The target is an HTH (helix-turn-helix) domain-containing protein from Eubacteriales, possibly just one domain of it, and the binder is a 116-residue nanobody.

Target sequence: MTICRWFWMWQTADELLAGVEHTETKAEQAEKLILDLLADGKQMLSADIDKAAAQRGISARTVRTAKQSLGNKLISERSGTQWLLSLKTE

Starting nanobody: QVQLVESGGGLVQPGGRLRLSCAASGFDIDHMDIQWYRQSPGTERELVAAIAEDFDTTDYGDSVKGRFTISRDNAKTTVYLEMNSLKPEDTATYYCSASLDSDQYWGRGTQVTVSS

Predicted complex (target, then binder):
Amino acid sequence: MTICRWFWMWQTADELLAGVEHTETKAEQAEKLILDLLADGKQMLSADIDKAAAQRGISARTVRTAKQSLGNKLISERSGTQWLLSLKTE
Amino acid sequence: QVQLVESGGGLVQPGGRLRLSCAASGFDIDHMDIQWYRQSPGTERELVAAIAEDFDTTDYGDSVKGRFTISRDNAKTTVYLEMNSLKPEDTATYYCSASLDSDQYWGRGTQVTVSS
């Protein structure tokens, strides 16, 4: 019983595709993190959200994508040179 | 060599338009919050406009709201200040500033003069 090299490659591809279907993207992980950090009317510096994500291996670029995806759910207020984020009430 | 470079200043008549540009030399600003400030002799530096690095939320000084627009290019390498309906009161040196965490970088400024 011999498994051909290309048969193994096909099984590997199927496993990768299945894994991708079941695995959250980094952007989705970032969205959930942002919503959790800002839950219950909390307000945080945008830079502090980036730091919290970095501790979980999520890049600042990915966090930016997540913030953009949340867009109209977020309130951004300037504080000097920094920006405070919170969730819209609803 | 690391510095912000402003351009686009000059002499313009009242009611005129100018577009200022701010770009970094020797570093990237695509991850930074950007501000425009201005200062006339004998006054304190005042905020003109600000744009967040996240999703480009903007804020403006009260005296320029509705007349000035801050924006970034798609590559986030250049920030612009579109100045419309210029008034003599807008005469000042305009400075670009970029901030990340506790770091802040300043340009040398560009002169804008609004006069007949």

The site spans helical target residues, including Ser46, Arg64 and Lys67, and strand residues, including Leu74, Ser76, Arg78 and Trp83, with Thr81 in a loop. Numbering is sequential along each chain, not an antibody scheme. All structures and outcomes here are computed rather than measured, so read every effect on binding as a prediction. Each design is compared with the parent sequence, meaning the best one so far.

## Ala52Glu

Is the Ala52Glu version a better binder than the starting nanobody? No, it is predicted to be far poorer. In CDR2, Ala52 rests against the target's Trp83, and with glutamate no reliable complex emerges. A longer, charged side chain is probably hard to accommodate beside that ring.

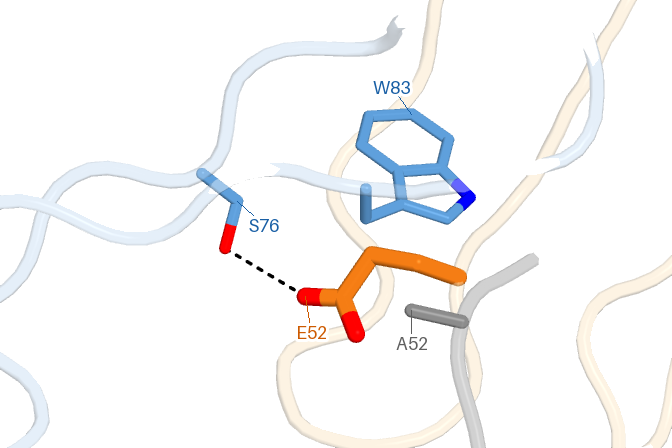
Ala52Glu, with the old side chain in gray, the new one in orange, and target Ser76 and Trp83 in blue. Only one of the repeated predictions is pictured each time, with dashes for its possible hydrogen bonds; the discussion ignores those that don't recur across predictions.

## Leu100Thr

Could Leu100Thr give the binder a tighter hold? No, the predicted hold stays similar. Neither residue at this CDR3 position keeps in touch with the target. A salt bridge appears between binder Asp101 and target Lys51 without evident benefit, and the parent sequence stays.

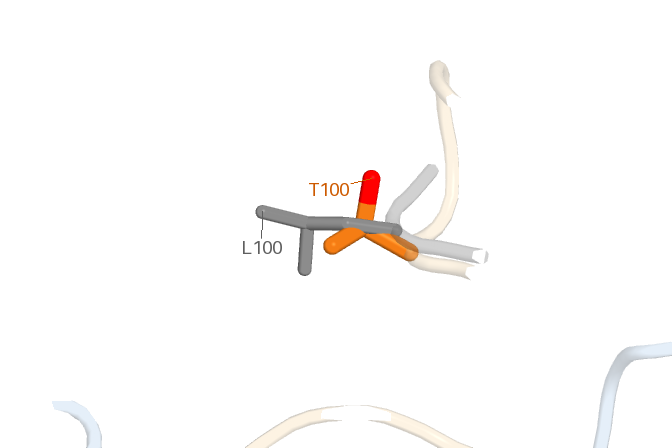
Leu100Thr, with no target residue near enough to draw.

## Thr57Phe

True or false: Thr57Phe weakens binding? True, the design is predicted to bind far less well. Thr57 in CDR2 fits against target Ser76 and Trp83, whereas the mutant has no dependable placement. The phenyl ring likely needs more room than this spot offers.

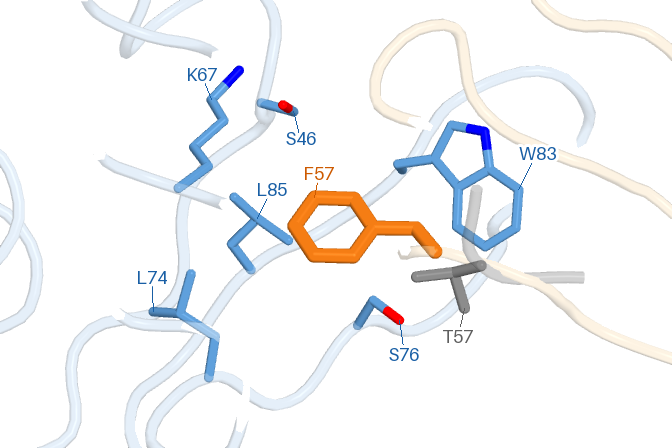
Thr57Phe among target residues including Leu74, Ser76 and Trp83.

## His31Asp + Asp33Asn

Where does His31Asp + Asp33Asn stand against the parent sequence? Ahead, in predicted binding. Both positions lie in CDR1, and residue 31 only grazes target Arg64 before and after. Asn33 keeps the packing against target Trp83 and adds a hydrogen bond to the backbone of target Thr81, a residue that binder Ser99 now also leans on.

Unlike aspartate, asparagine has a side chain that can donate a hydrogen bond. That may explain the gain, although neither mutation is tested alone. Both carry forward.

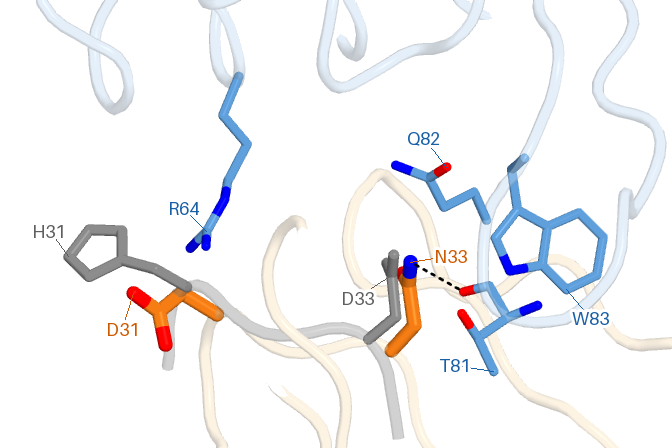
His31Asp + Asp33Asn with target Arg64, Thr81, Gln82 and Trp83.

## Asp101Ala

Does Asp101Ala make a better binder than this new parent sequence? No, they are predicted to be on par. Asp101 in CDR3 only brushes target Ala47 and Gln82, and alanine is as lightly engaged with Thr81 and Gln82. There seems little to lose or gain, and aspartate stays.

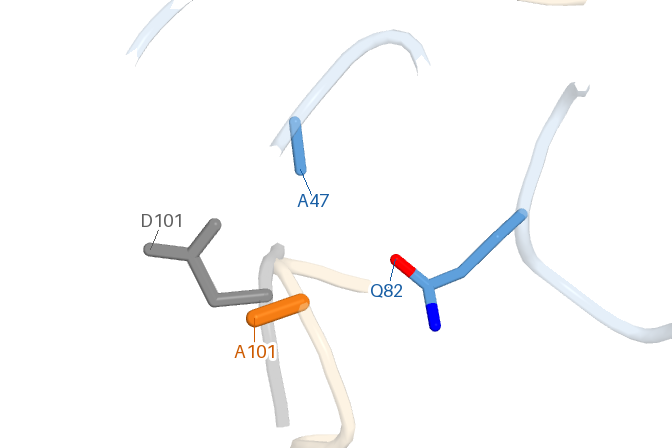
Asp101Ala near target Ala47 and Gln82.

## Ile51Ala + Asp59Ser

Could Ile51Ala + Asp59Ser tighten the grip? No, the predicted grip is far looser, with no convincing bound arrangement. In the parent's CDR2, Ile51 hardly reaches target Trp83, while Asp59 lies against target Arg78 and forms a salt bridge with it. Losing that charge pair could be costly, as could shrinking a residue that may support the loop. This design cannot separate the two.

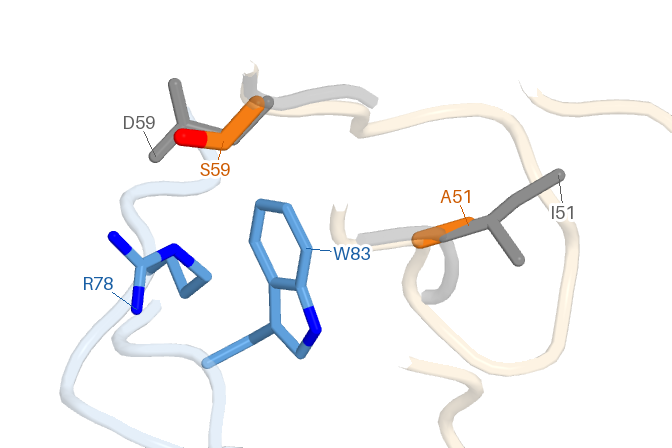
Ile51Ala + Asp59Ser laid onto the earlier design's pose, with target Arg78 and Trp83.

## Ile51Trp

Is it true that Ile51Trp binds less well than the parent sequence? Yes, predicted binding is weaker. Despite its size, tryptophan skims target Trp83 just as isoleucine does, and binder Asp54 loses a backbone hydrogen bond to target Gln68. The effect may be indirect, through the shape of CDR2.

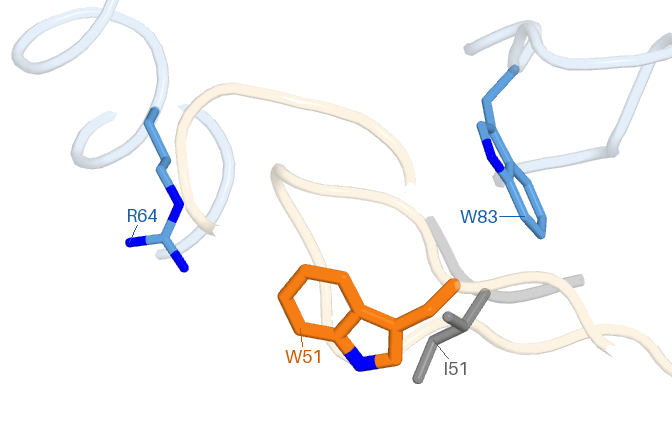
Ile51Trp with target Arg64 and Trp83.

## Ile51Thr

Where does Ile51Thr land relative to the parent sequence? Behind it, by prediction. Contact with target Trp83 remains marginal, but Asp54 again loses its backbone bond to target Gln68, and binder Thr57 no longer packs against target Ser76. With both larger and smaller replacements faring worse, isoleucine plausibly holds its neighbors in place.

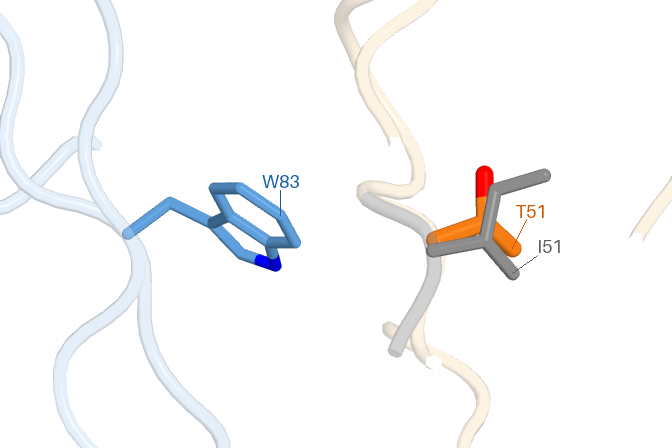
Ile51Thr beside target Trp83.

## Ala50Met

Is the Ala50Met design the better binder? No, it is predicted to be much poorer. Ala50 in CDR2 sits just within reach of target Arg78 and Trp83, and methionine leaves the binding mode unresolved. Light contact need not mean spare room, and the longer chain probably crowds the interface.

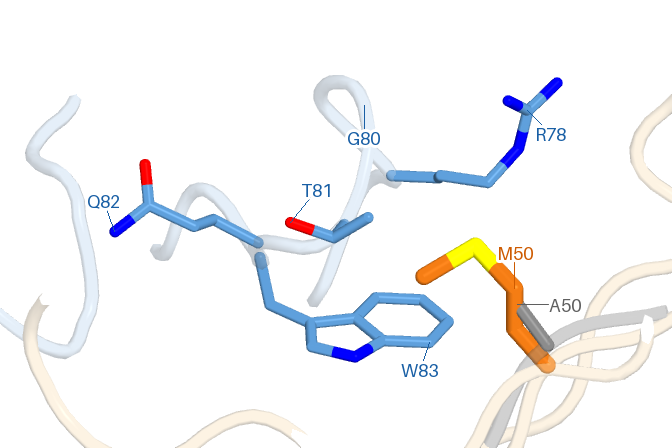
Ala50Met with target residues including Arg78, Thr81 and Trp83.

## Asp31Ile + Ser99Asp

Might Asp31Ile + Ser99Asp hold the target more tightly? No, the modelled hold is far looser. Residue 31 stays peripheral, grazing target Arg61 as well as Arg64. In CDR3, Ser99 packs against target Thr81 and hydrogen-bonds to its backbone, whereas aspartate scarcely meets it.

Binder Asn33 also loses its bond to Thr81, Gln35 its packing there, and Asp54 its backbone bond to target Gln68. New contacts, from binder Ala50 to target Arg78 and Trp83 and from binder Asp56 to target Arg64, do not compensate. Disruption around Thr81 is a plausible cause, though neither mutation is isolated.

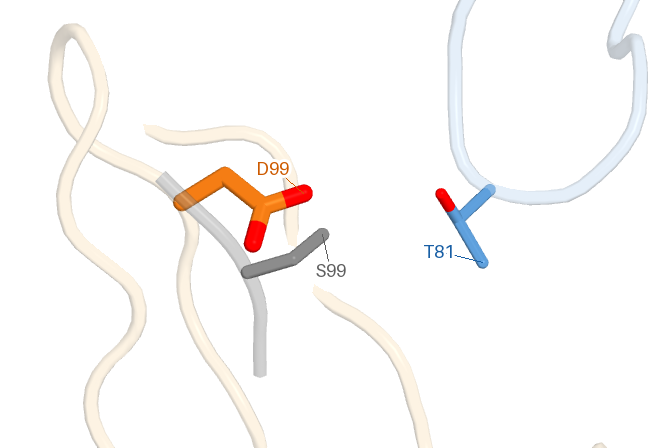
Ser99Asp beside target Thr81.

## Ala52Asn

True or false: Ala52Asn costs the binder affinity? False, it is predicted to bind better. Asparagine preserves the packing against target Trp83 and adds a hydrogen bond to target Ser76. A close approach of like charges, the binder's framework Lys76 and target Arg64, also disappears in this model. A compact, neutral amide apparently suits a space that glutamate does not, and Asn52 joins the parent sequence.

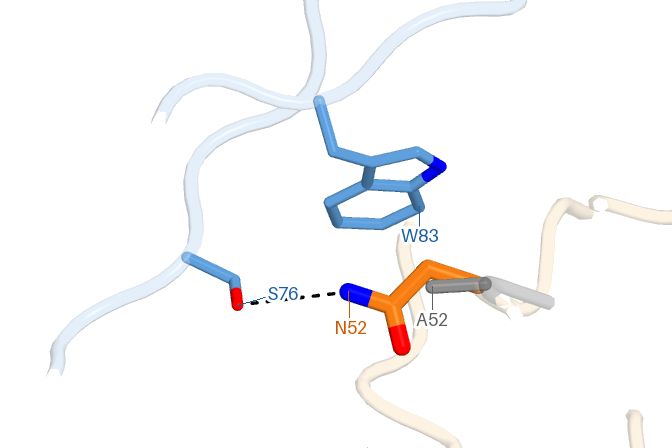
Ala52Asn with target Ser76 and Trp83.

## Phe55Leu

How does Phe55Leu compare with the updated parent sequence? It comes out ahead in predicted binding. Phe55 in CDR2 lies against target Lys67 and Leu74. Leucine keeps only the Leu74 contact, while binder Thr57 gains a hydrogen bond to target Ser76. The smaller hydrophobic side chain may let the loop settle better against the strand. Leu55 is kept.

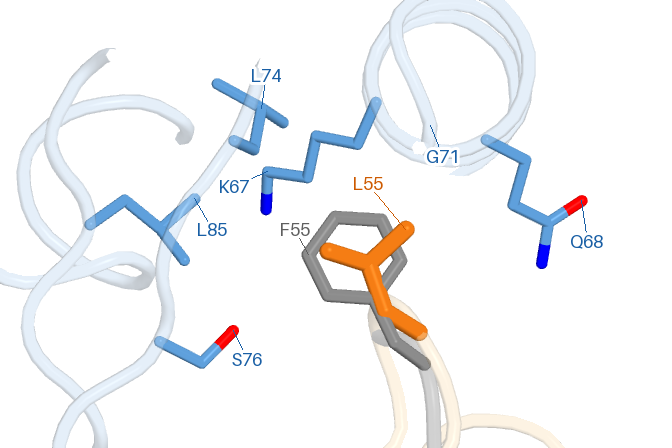
Phe55Leu among target residues including Lys67, Leu74 and Ser76.

## Ser102Asn

Does Ser102Asn yield a better binder? No, its predicted binding is on par. Serine and asparagine both make only glancing contact with target Gln82, suggesting that this part of CDR3 contributes little. Serine stays.

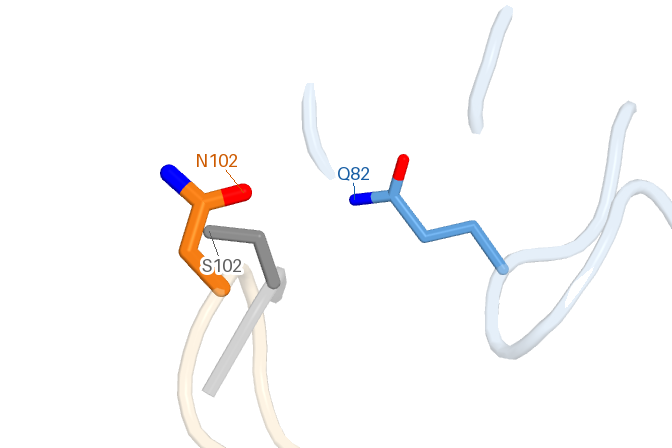
Ser102Asn near target Gln82.

## Thr57Pro

Could Thr57Pro strengthen the hold? No, the predicted hold is far weaker, and no trustworthy complex forms in the model. Thr57 now hydrogen-bonds to target Ser76 and packs against both Ser76 and Trp83. Proline removes the hydroxyl and backbone NH and restricts the chain, any of which could spoil that fit.

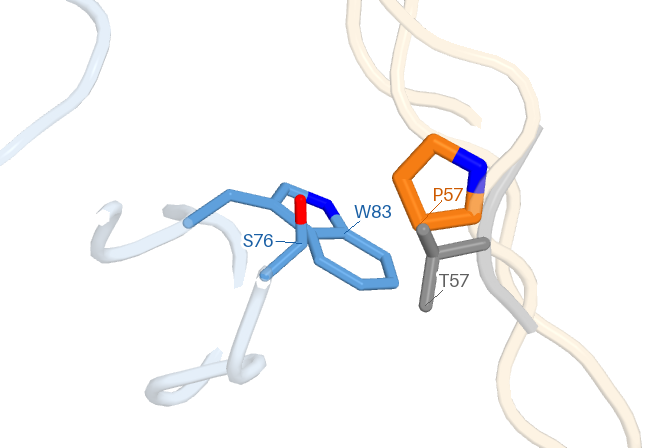
Thr57Pro with target Ser76 and Trp83.

## Ala50Leu

Is it true that Ala50Leu reduces binding? Yes, and the predicted drop is large. Leucine presses against target Arg78, which alanine only brushes. However, binder Asn33 loses its bond to target Thr81 and its packing against Trp83, and binder Gln35 comes away from Thr81.

New salt bridges, binder Asp28 to target Arg61 and binder Glu53 to target Lys67, do not rescue it. As with methionine, bulk seems to keep the surfaces from seating together.

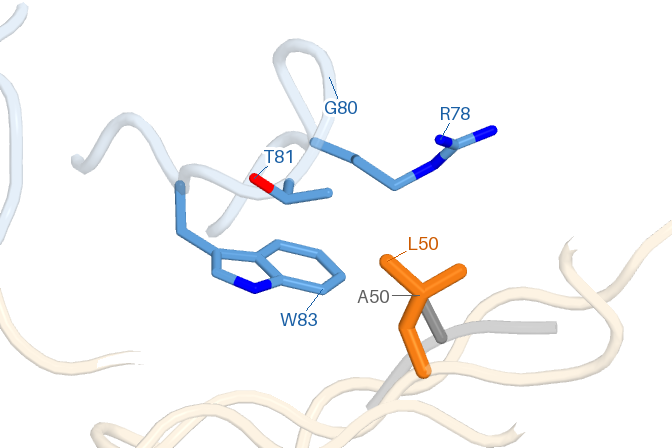
Ala50Leu with target Arg78, Gly80, Thr81 and Trp83.

## Glu53Ser + Leu55Pro

Where does Glu53Ser + Leu55Pro stand? Far behind the parent sequence in predicted binding. In CDR2, serine gives up Glu53's salt bridge and backbone hydrogen bond to target Arg64, though it also removes a negative charge near target Asp50. Proline loses the packing against target Leu74 and merely skims Gln68.

Binder Asn52 also loses its bond to target Ser76, and a new salt bridge from binder Asp31 to target Arg64 is not enough. Either mutation, or both, could be responsible.

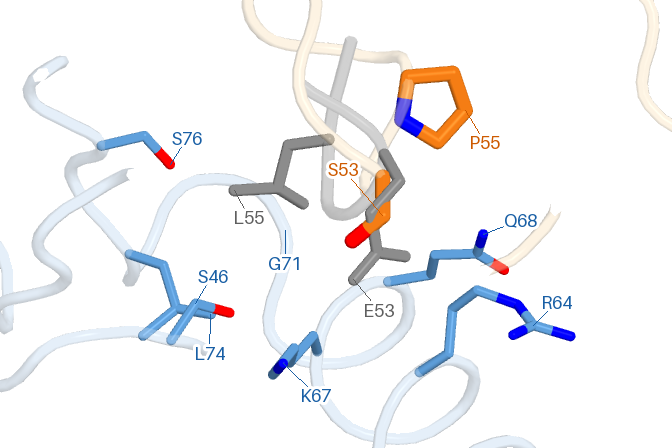
Glu53Ser + Leu55Pro among target residues including Arg64, Gln68, Leu74 and Ser76.

## What this target wants

The best design carries His31Asp + Asp33Asn + Ala52Asn + Phe55Leu. It is predicted to bind far better than the start, with a confidently modelled interface.

Final nanobody: QVQLVESGGGLVQPGGRLRLSCAASGFDIDDMNIQWYRQSPGTERELVAAINEDLDTTDYGDSVKGRFTISRDNAKTTVYLEMNSLKPEDTATYYCSASLDSDQYWGRGTQVTVSS

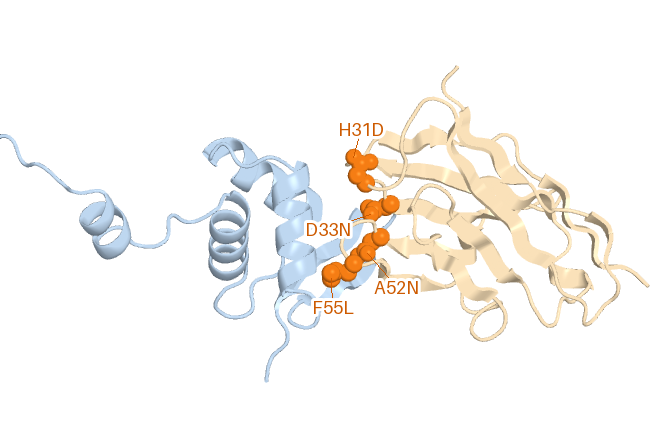
The final complex, with the target in pale blue, the binder in pale orange, and side chains that differ from the start as orange spheres.

The predictions favor compact, neutral polar side chains around the target's Ser76, Thr81 and Trp83. Binder Asn33, Asn52 and Thr57 all pack against Trp83 while hydrogen-bonding to Thr81 or Ser76, and Gln35 and Ser99 rest against Thr81. At binder position 55, which meets target Leu74, leucine is preferred to phenylalanine.

Acidic binder residues meet the surrounding positive charges: Asp30 and Glu53 pair with target Arg64, Asp54 with Lys67, and Asp59 with Arg78. These look worth preserving, although none is mutated alone.

The models also favor keeping binder Ala50 small and Ile51 intact. They argue against glutamate at 52, phenylalanine or proline at 57, and changes that disturb the contacts with target Thr81, even when salt bridges appear elsewhere. The mutations tried at binder positions 100 to 102 make little predicted difference.